The target is ribonuclease P protein component 4 from Nitrososphaeria: MSFRTKDLARQRVDILIDNALKNARENMGLAQRQALIARRICMKFNIRLPYEKRQLFCRGCKKFIVPGINARVRLGNKPRSVRVKCLGCGHVYLKVVDRKPRC

The starting design is an 85-residue minibinder: HSAEERRRERERRERELIDLIIFWLKGWMRWIKRAKMSRGNFLAFRSNYNELMRELEGRVKSERNKRHIQRFKREFERFAREIKQ

A model of the two together, with the target as the first chain:
Amino acid sequence: MSFRTKDLARQRVDILIDNALKNARENMGLAQRQALIARRICMKFNIRLPYEKRQLFCRGCKKFIVPGINARVRLGNKPRSVRVKCLGCGHVYLKVVDRKPRC
Amino acid sequence: HSAEERRRERERRERELIDLIIFWLKGWMRWIKRAKMSRGNFLAFRSNYNELMRELEGRVKSERNKRHIQRFKREFERFAREIKQ
Repeated sequence: MSFRTKDLARQRVDILIDNALKNARENMGLAQRQALIARRICMKFNIRLPYEKRQLFCRGCKKFIVPGINARVRLGNKPRSVRVKCLGCGHVYLKVVDRKPRC
Repeated sequence: HSAEERRRERERRERELIDLIIFWLKGWMRWIKRAKMSRGNFLAFRSNYNELMRELEGRVKSERNKRHIQRFKREFERFAREIKQ
């Protein structure tokens, strides 16, 4: 896999994610399709999304989520955690602080 | 442990939670700006942000940490003005 081919794939993924964010409220169906295509490109080209971008997907159903639209983010009941609830599938999970973010 | 040491331990735990949430929110702010998120989508996100910040403020006792939260909220408000366009 050439660096140029994988870099082009990353650019397509970013465009799709940006469009999904733009469409999320007005056309969630389109946003989900754009995000699904972005995920499929990542799988095909072995692209691991940065930690920040992995937060755009429900850990349960893997669908695209935006807090306040189809997900609710609250403080967790454990120290140093937040709780994410996907309103599409109902999956609830914690994000724990003791994992350091990548720079 | 002395009472002062317990107080400093609580303050440190509070700061770690605050910094996690700020890190998470700054990531979202960057994506919202780059994607040129619609006003309606941003307002929905902001509603969740407000609920989250109310919970955080209610859990934090240290005055230094409360000021740390308020500094970030001012940063978020400046960002929100940029998005209104």

Two binder helices cover a site built around target L21, P67, V73 and L75, with charged target residues such as D18, E52, R72, R74 and R80 around it. All structures and binding outcomes here are computed, not measured. Each mutant carries substitutions in the binder and is made from, and compared with, the best design so far.

E16S replaces a first-helix glutamate that forms a salt bridge with target R80. Predicted binding is indistinguishable from the start. Serine makes no lasting contact, so the bridge appears dispensable.

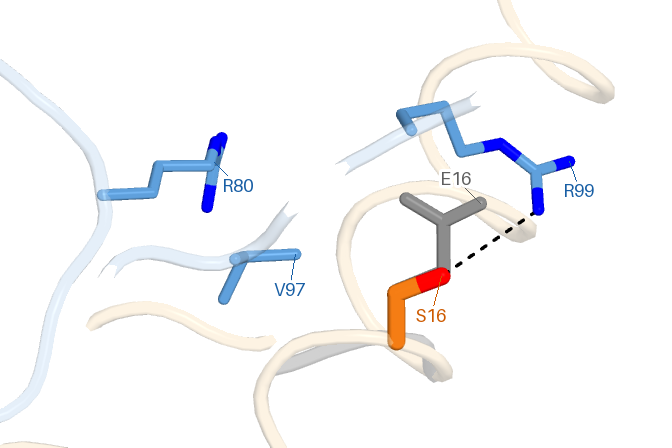
E16S near target R80 and V97, with the old side chain gray, the new one orange and target residues blue. These views use one predicted model apiece and draw its polar contacts as dashes; the discussion ignores those that don't recur across predictions.

Consider A35M, at a first-helix alanine resting against target D18 and L21. It greatly worsens predicted binding. Methionine touches the same pair, but binder W28 loses target L21, suggesting that the extra bulk disturbs nearby packing.

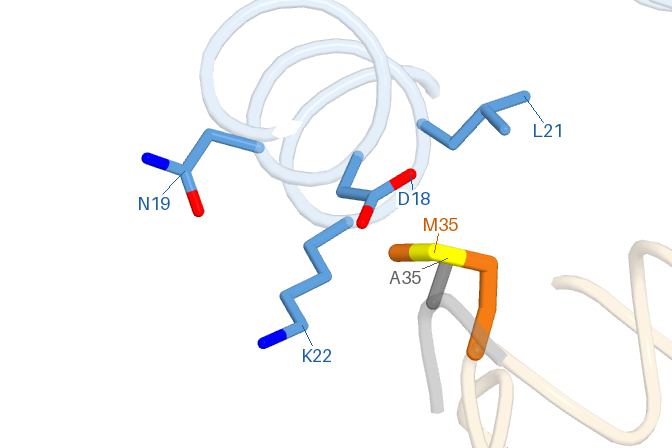
A35M beside target D18 and L21.

I21Q and L56K change two residues at target L75, which the isoleucine presses against and the leucine only grazes. This mutant is expected to bind far more weakly. It has no reliable bound pose, perhaps because polar groups suit this hydrophobic patch poorly.

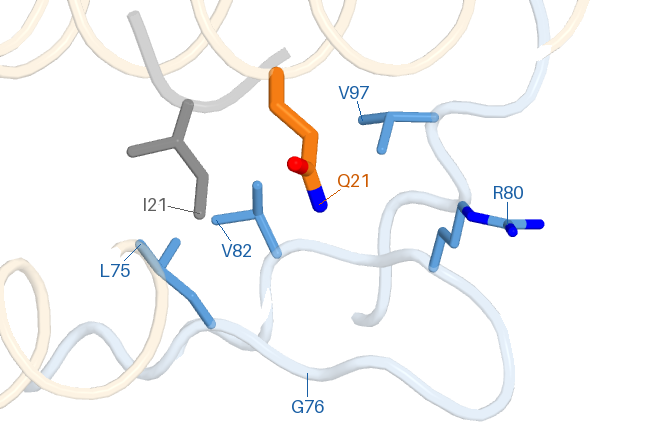
I21Q with target L75, V82 and V97.

W24Y comes with R30S. Binder W24 hydrogen-bonds to target Q55 and touches P67 and V73, while binder R30 brushes target E52. The predicted call is little change. Tyrosine keeps target Q55 and V73 and reaches V82 and K95, so one ring seems to stand in for the other.

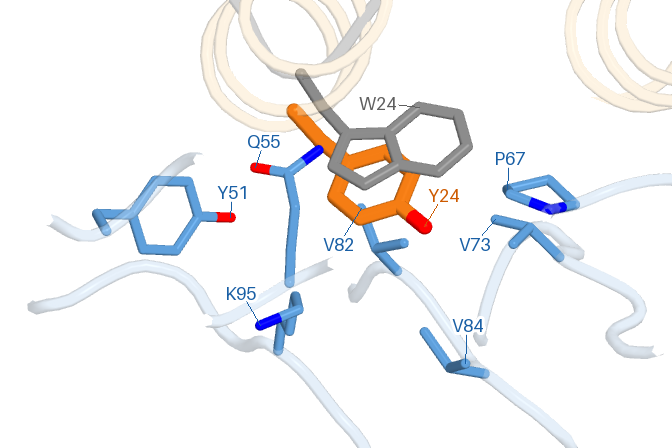
W24Y among target Q55, V73, V82 and K95.

F45R replaces a second-helix phenylalanine lying against target P67. Binding is predicted to be far looser, and no trustworthy pose emerges. A flexible, charged chain is probably a poor replacement for a ring against proline.

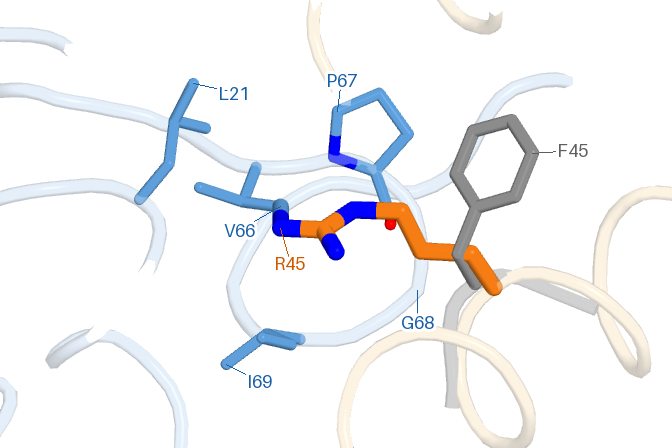
F45R near target L21 and P67.

Take R13E with E55F. Binder R13 skims target R80, whereas binder E55 lies along target R74 and L75, with a salt bridge to the first and a hydrogen bond to the backbone of the second. The pair sharply worsens predicted binding and leaves the pose uncertain. Phenylalanine can make neither polar bond, a plausible cause, though R13E may contribute.

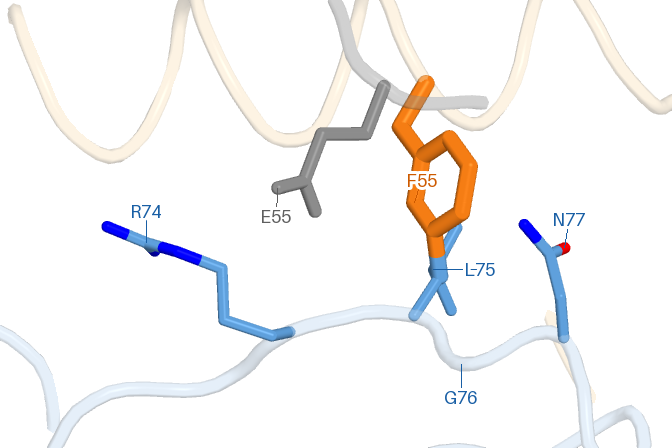
E55F beside target R74 and L75.

N41H and E51W both fall in the second helix. Binder N41 hydrogen-bonds to the backbone of target L21, K22 and R25, and binder E51 pairs with target R72. Much weaker binding is expected. The complex cannot be modelled with confidence, and either larger ring might crowd the interface.

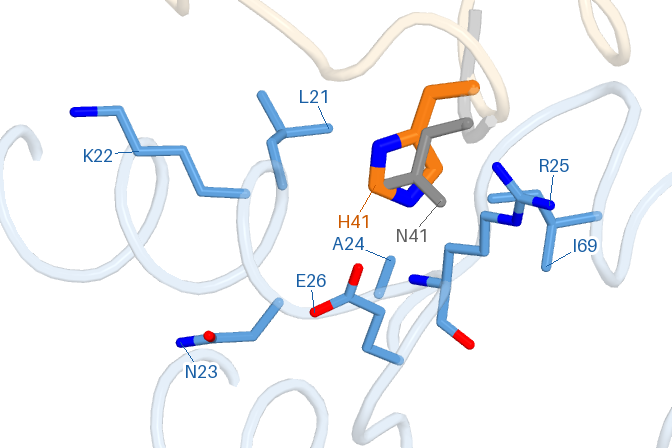
N41H with target L21, K22, R25 and I69.

A44Q alters the alanine against target G68, and L52W the leucine against target R74 and L75. Together, the predicted call is greatly reduced binding. No dependable pose results, possibly because one or both positions lack room for a larger side chain.

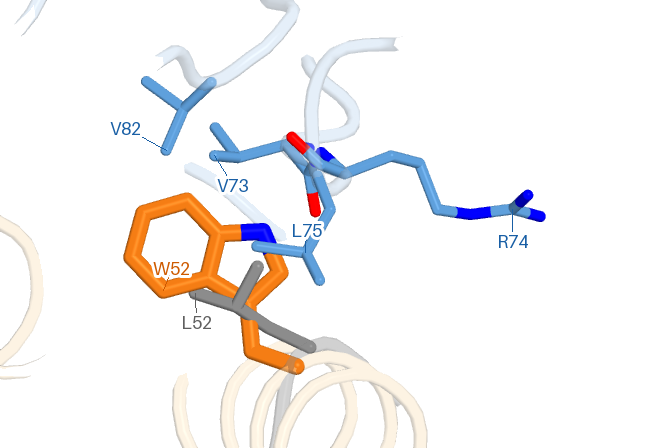
L52W laid onto the earlier design's pose, near target V73, R74 and L75.

R30E and E51R reverse two charges, one just within reach of target E52 and the other bridged to target R72. The mutant is predicted to bind more loosely. Binder E30 now sits near target E52 and binder R51 near target R74, so repulsion at either site is a likely cause.

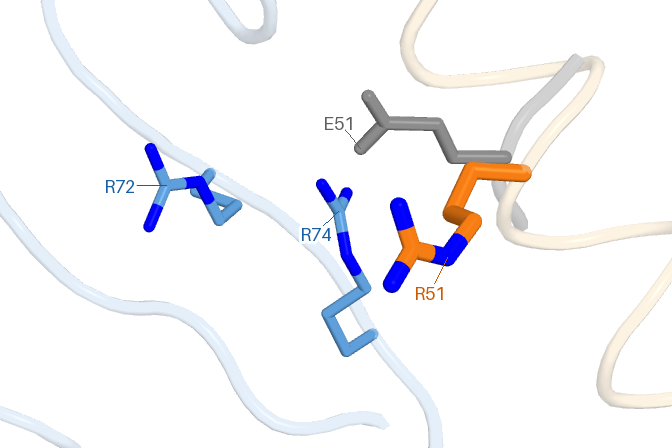
E51R with target R72 and R74.

Consider E16N, again at the glutamate paired with target R80. It leaves predicted binding about where it was. Asparagine finds no steady partner, further evidence that this bridge matters little.

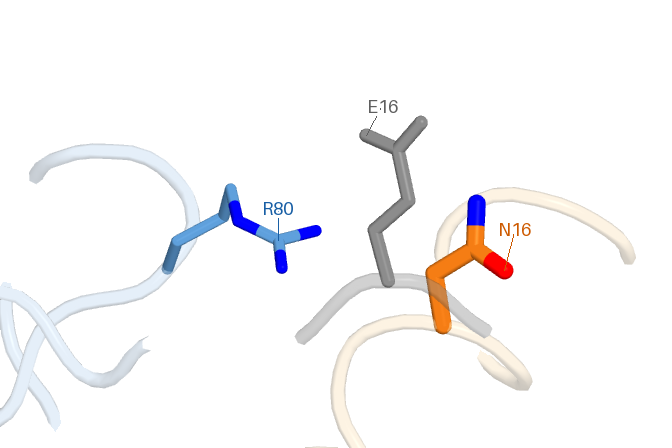
E16N near target R80.

R34W replaces a first-helix arginine that forms a salt bridge with target D18, close to the like charge of target K53. Far weaker binding is expected. Tryptophan leans on target D14 instead, which apparently cannot make up for the lost charge pair.

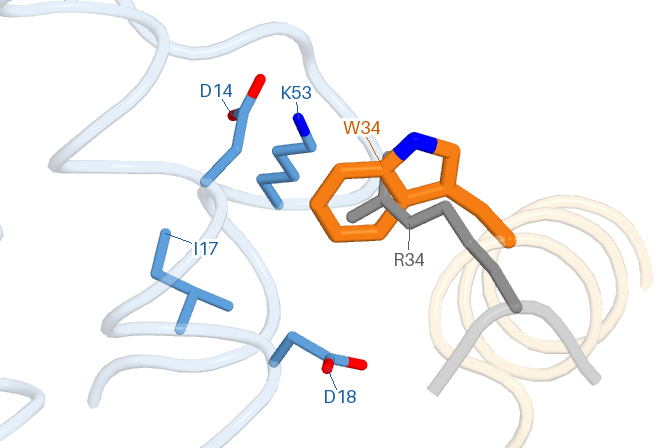
R34W among target D14, D18 and K53.

L17V and W31L shrink two first-helix residues. Binder L17 touches target L75 and R80, and binder W31 touches target L21, E52, K53 and L56. The predicted call is enhanced binding, and both substitutions are carried forward. Valine has no stable contact, while the new leucine keeps target E52 and K53. It may fit there more easily than tryptophan, though the contacts alone do not explain the gain.

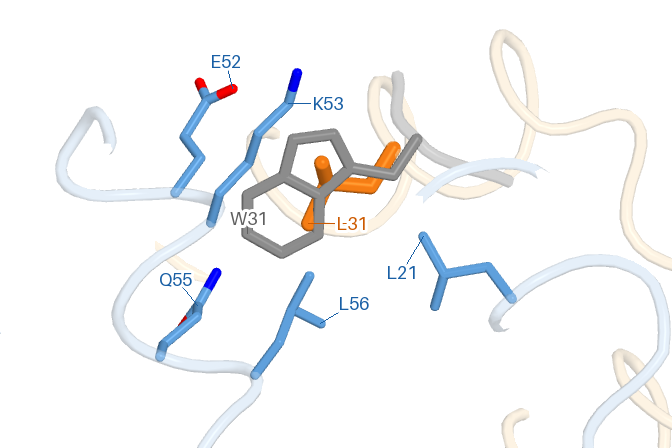
W31L with target L21, E52, K53 and L56.

V17L restores leucine where valine has no steady partner. Predicted binding is indistinguishable from the best design so far, so valine stays. Leucine makes no lasting contact either, which points to W31L as the source of the preceding gain.

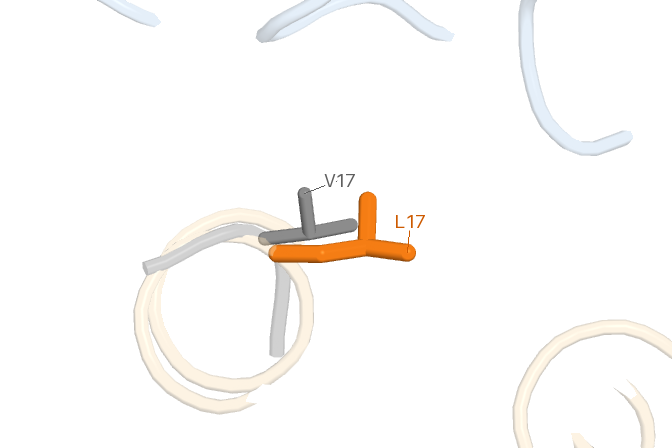
V17L, with no target residue close enough to be drawn.

Take L31Y with N41Q. Binder L31 lies against target E52 and K53, and binder N41 bonds to the backbone of target L21 while touching R25 and I69. The pair greatly worsens predicted binding. Tyrosine contacts target L21, K53 and L56, and glutamine keeps the packing but loses the hydrogen bond. Binder M37 also loses target L21, so added bulk at either position may unsettle this region.

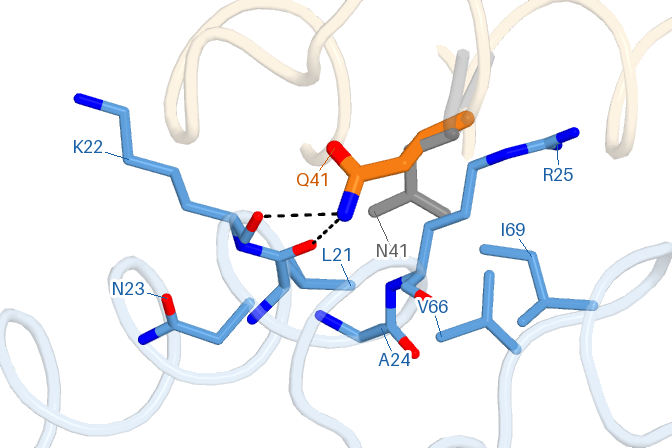
N41Q near target L21, R25 and I69.

W24K replaces the tryptophan, which here hydrogen-bonds to target Q55 and touches V73 and V97. This mutant is expected to bind more strongly and becomes the best design so far. Lysine hydrogen-bonds to target Y51 and Q55 and lies against V82. A slimmer chain may settle into this partly polar spot more readily than an aromatic ring.

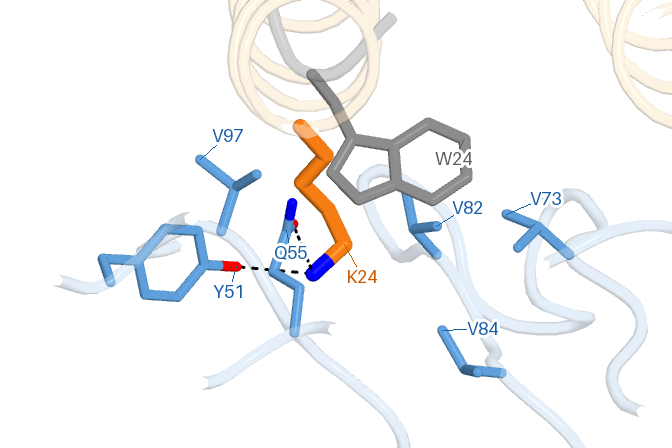
W24K among target Y51, Q55, V73 and V82.

K24I replaces that lysine at target Y51, Q55 and V82, while E55D shortens the glutamate holding target R74 and the L75 backbone. The predicted call is no real change, and neither is kept. Isoleucine meets target V82 and K95, and aspartate retains the salt bridge without the backbone bond. The lost hydrogen bonds thus seem inessential, or are offset by new packing, including binder W28 against target L56 and V66.

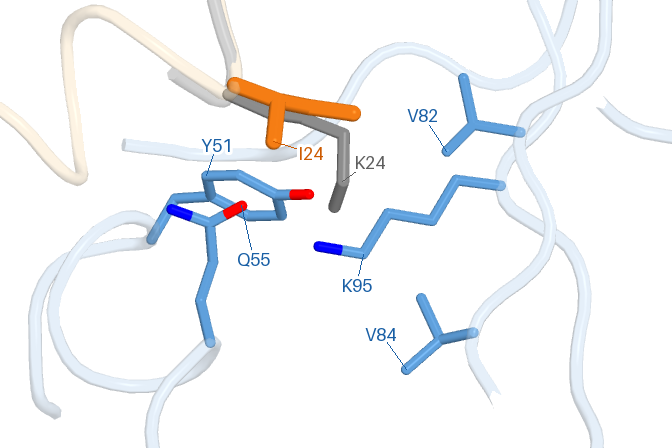
K24I with target Y51, Q55, V82 and K95.

V17L returns, now that the valine touches target R80. Predicted binding is about level with the best design so far, and valine remains. Leucine reaches target L75 and V97, apparently an even trade.

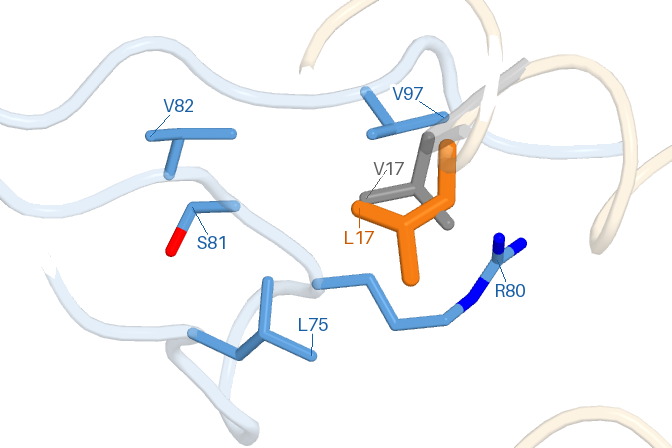
V17L near target L75, R80 and V97.

Consider I21V with N41G. Binder I21 rests on target V82, and binder N41 bonds to the backbone of target L21, K22 and R25. The pair improves predicted binding and is carried forward. Valine only grazes target L75 and V82, and glycine only brushes target R25 and I69. However, binder S38 gains a hydrogen bond to target E26, and binder A44 meets target G68. Less bulk may let neighbors settle closer, though neither substitution can be credited alone.

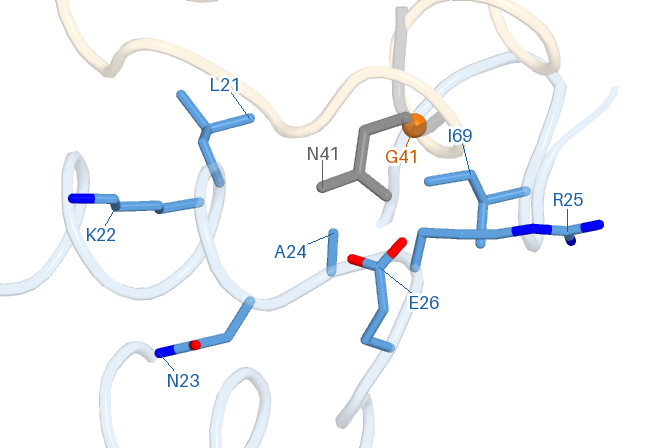
N41G beside target R25, E26 and I69.

G41L and F45L put leucine in place of the glycine skimming target R25 and I69 and the ring on target P67. Much weaker binding is expected. Binder L41 touches target L21 and binder L45 keeps target P67, but binder A35 loses target D18 and L21. Bulk at position 41 may lift the first helix away, and losing the ring may also cost.

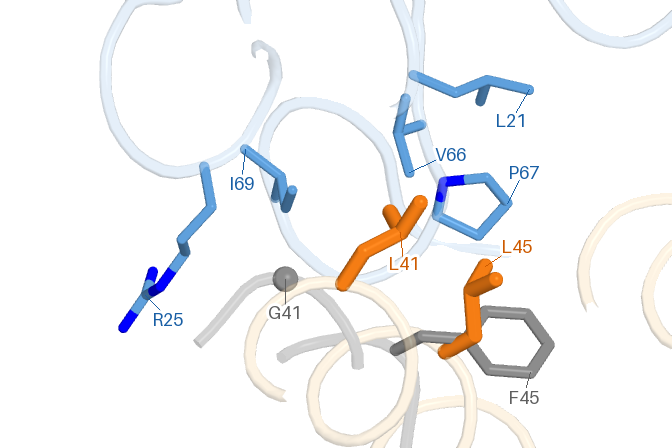
G41L and F45L with target L21, R25, P67 and I69.

The best design overall carries L17V, I21V, W24K, W31L and N41G. It has a confidently modelled interface and is predicted to bind far better than the start.

Its sequence is: HSAEERRRERERREREVIDLVIFKLKGWMRLIKRAKMSRGGFLAFRSNYNELMRELEGRVKSERNKRHIQRFKREFERFAREIKQ

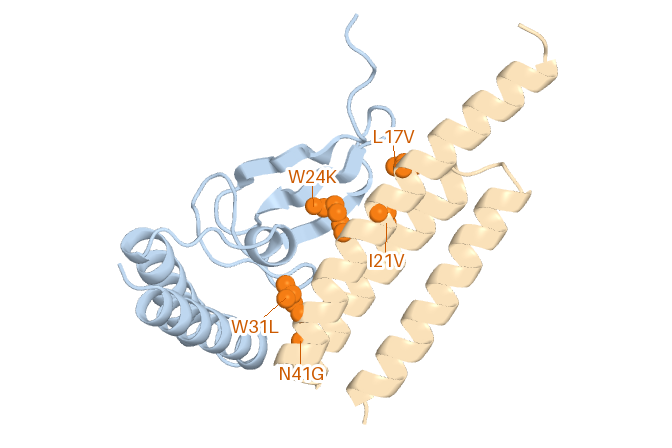
The whole final complex, with the target pale blue, the binder pale orange and side chains that differ from the start as orange spheres.

The predictions favor a binder with a compact hydrophobic center. Binder W28 and F45 cover target P67, binder L52 and L56 cover target L75, and binder N48 hydrogen-bonds to the target backbone, although W28 and N48 are never varied. Along the first helix, they favor a nonpolar residue at 21, a nonaromatic chain such as lysine or isoleucine at 24, leucine at 31 and alanine at 35. Small residues also look best at binder positions 41 and 44, on the evidence of paired substitutions only.

Around that center, the predictions favor complementary charges: arginine at 34 for target D18, and acidic residues at 51 and 55 for target R72 and R74. Binder positions 16 and 17 tolerate the changes tried. The things to avoid are added bulk facing target L21 and the P67 to I69 loop, charged or polar replacements for the hydrophobic residues over target P67 and L75, and like charges opposite target E52 or R74.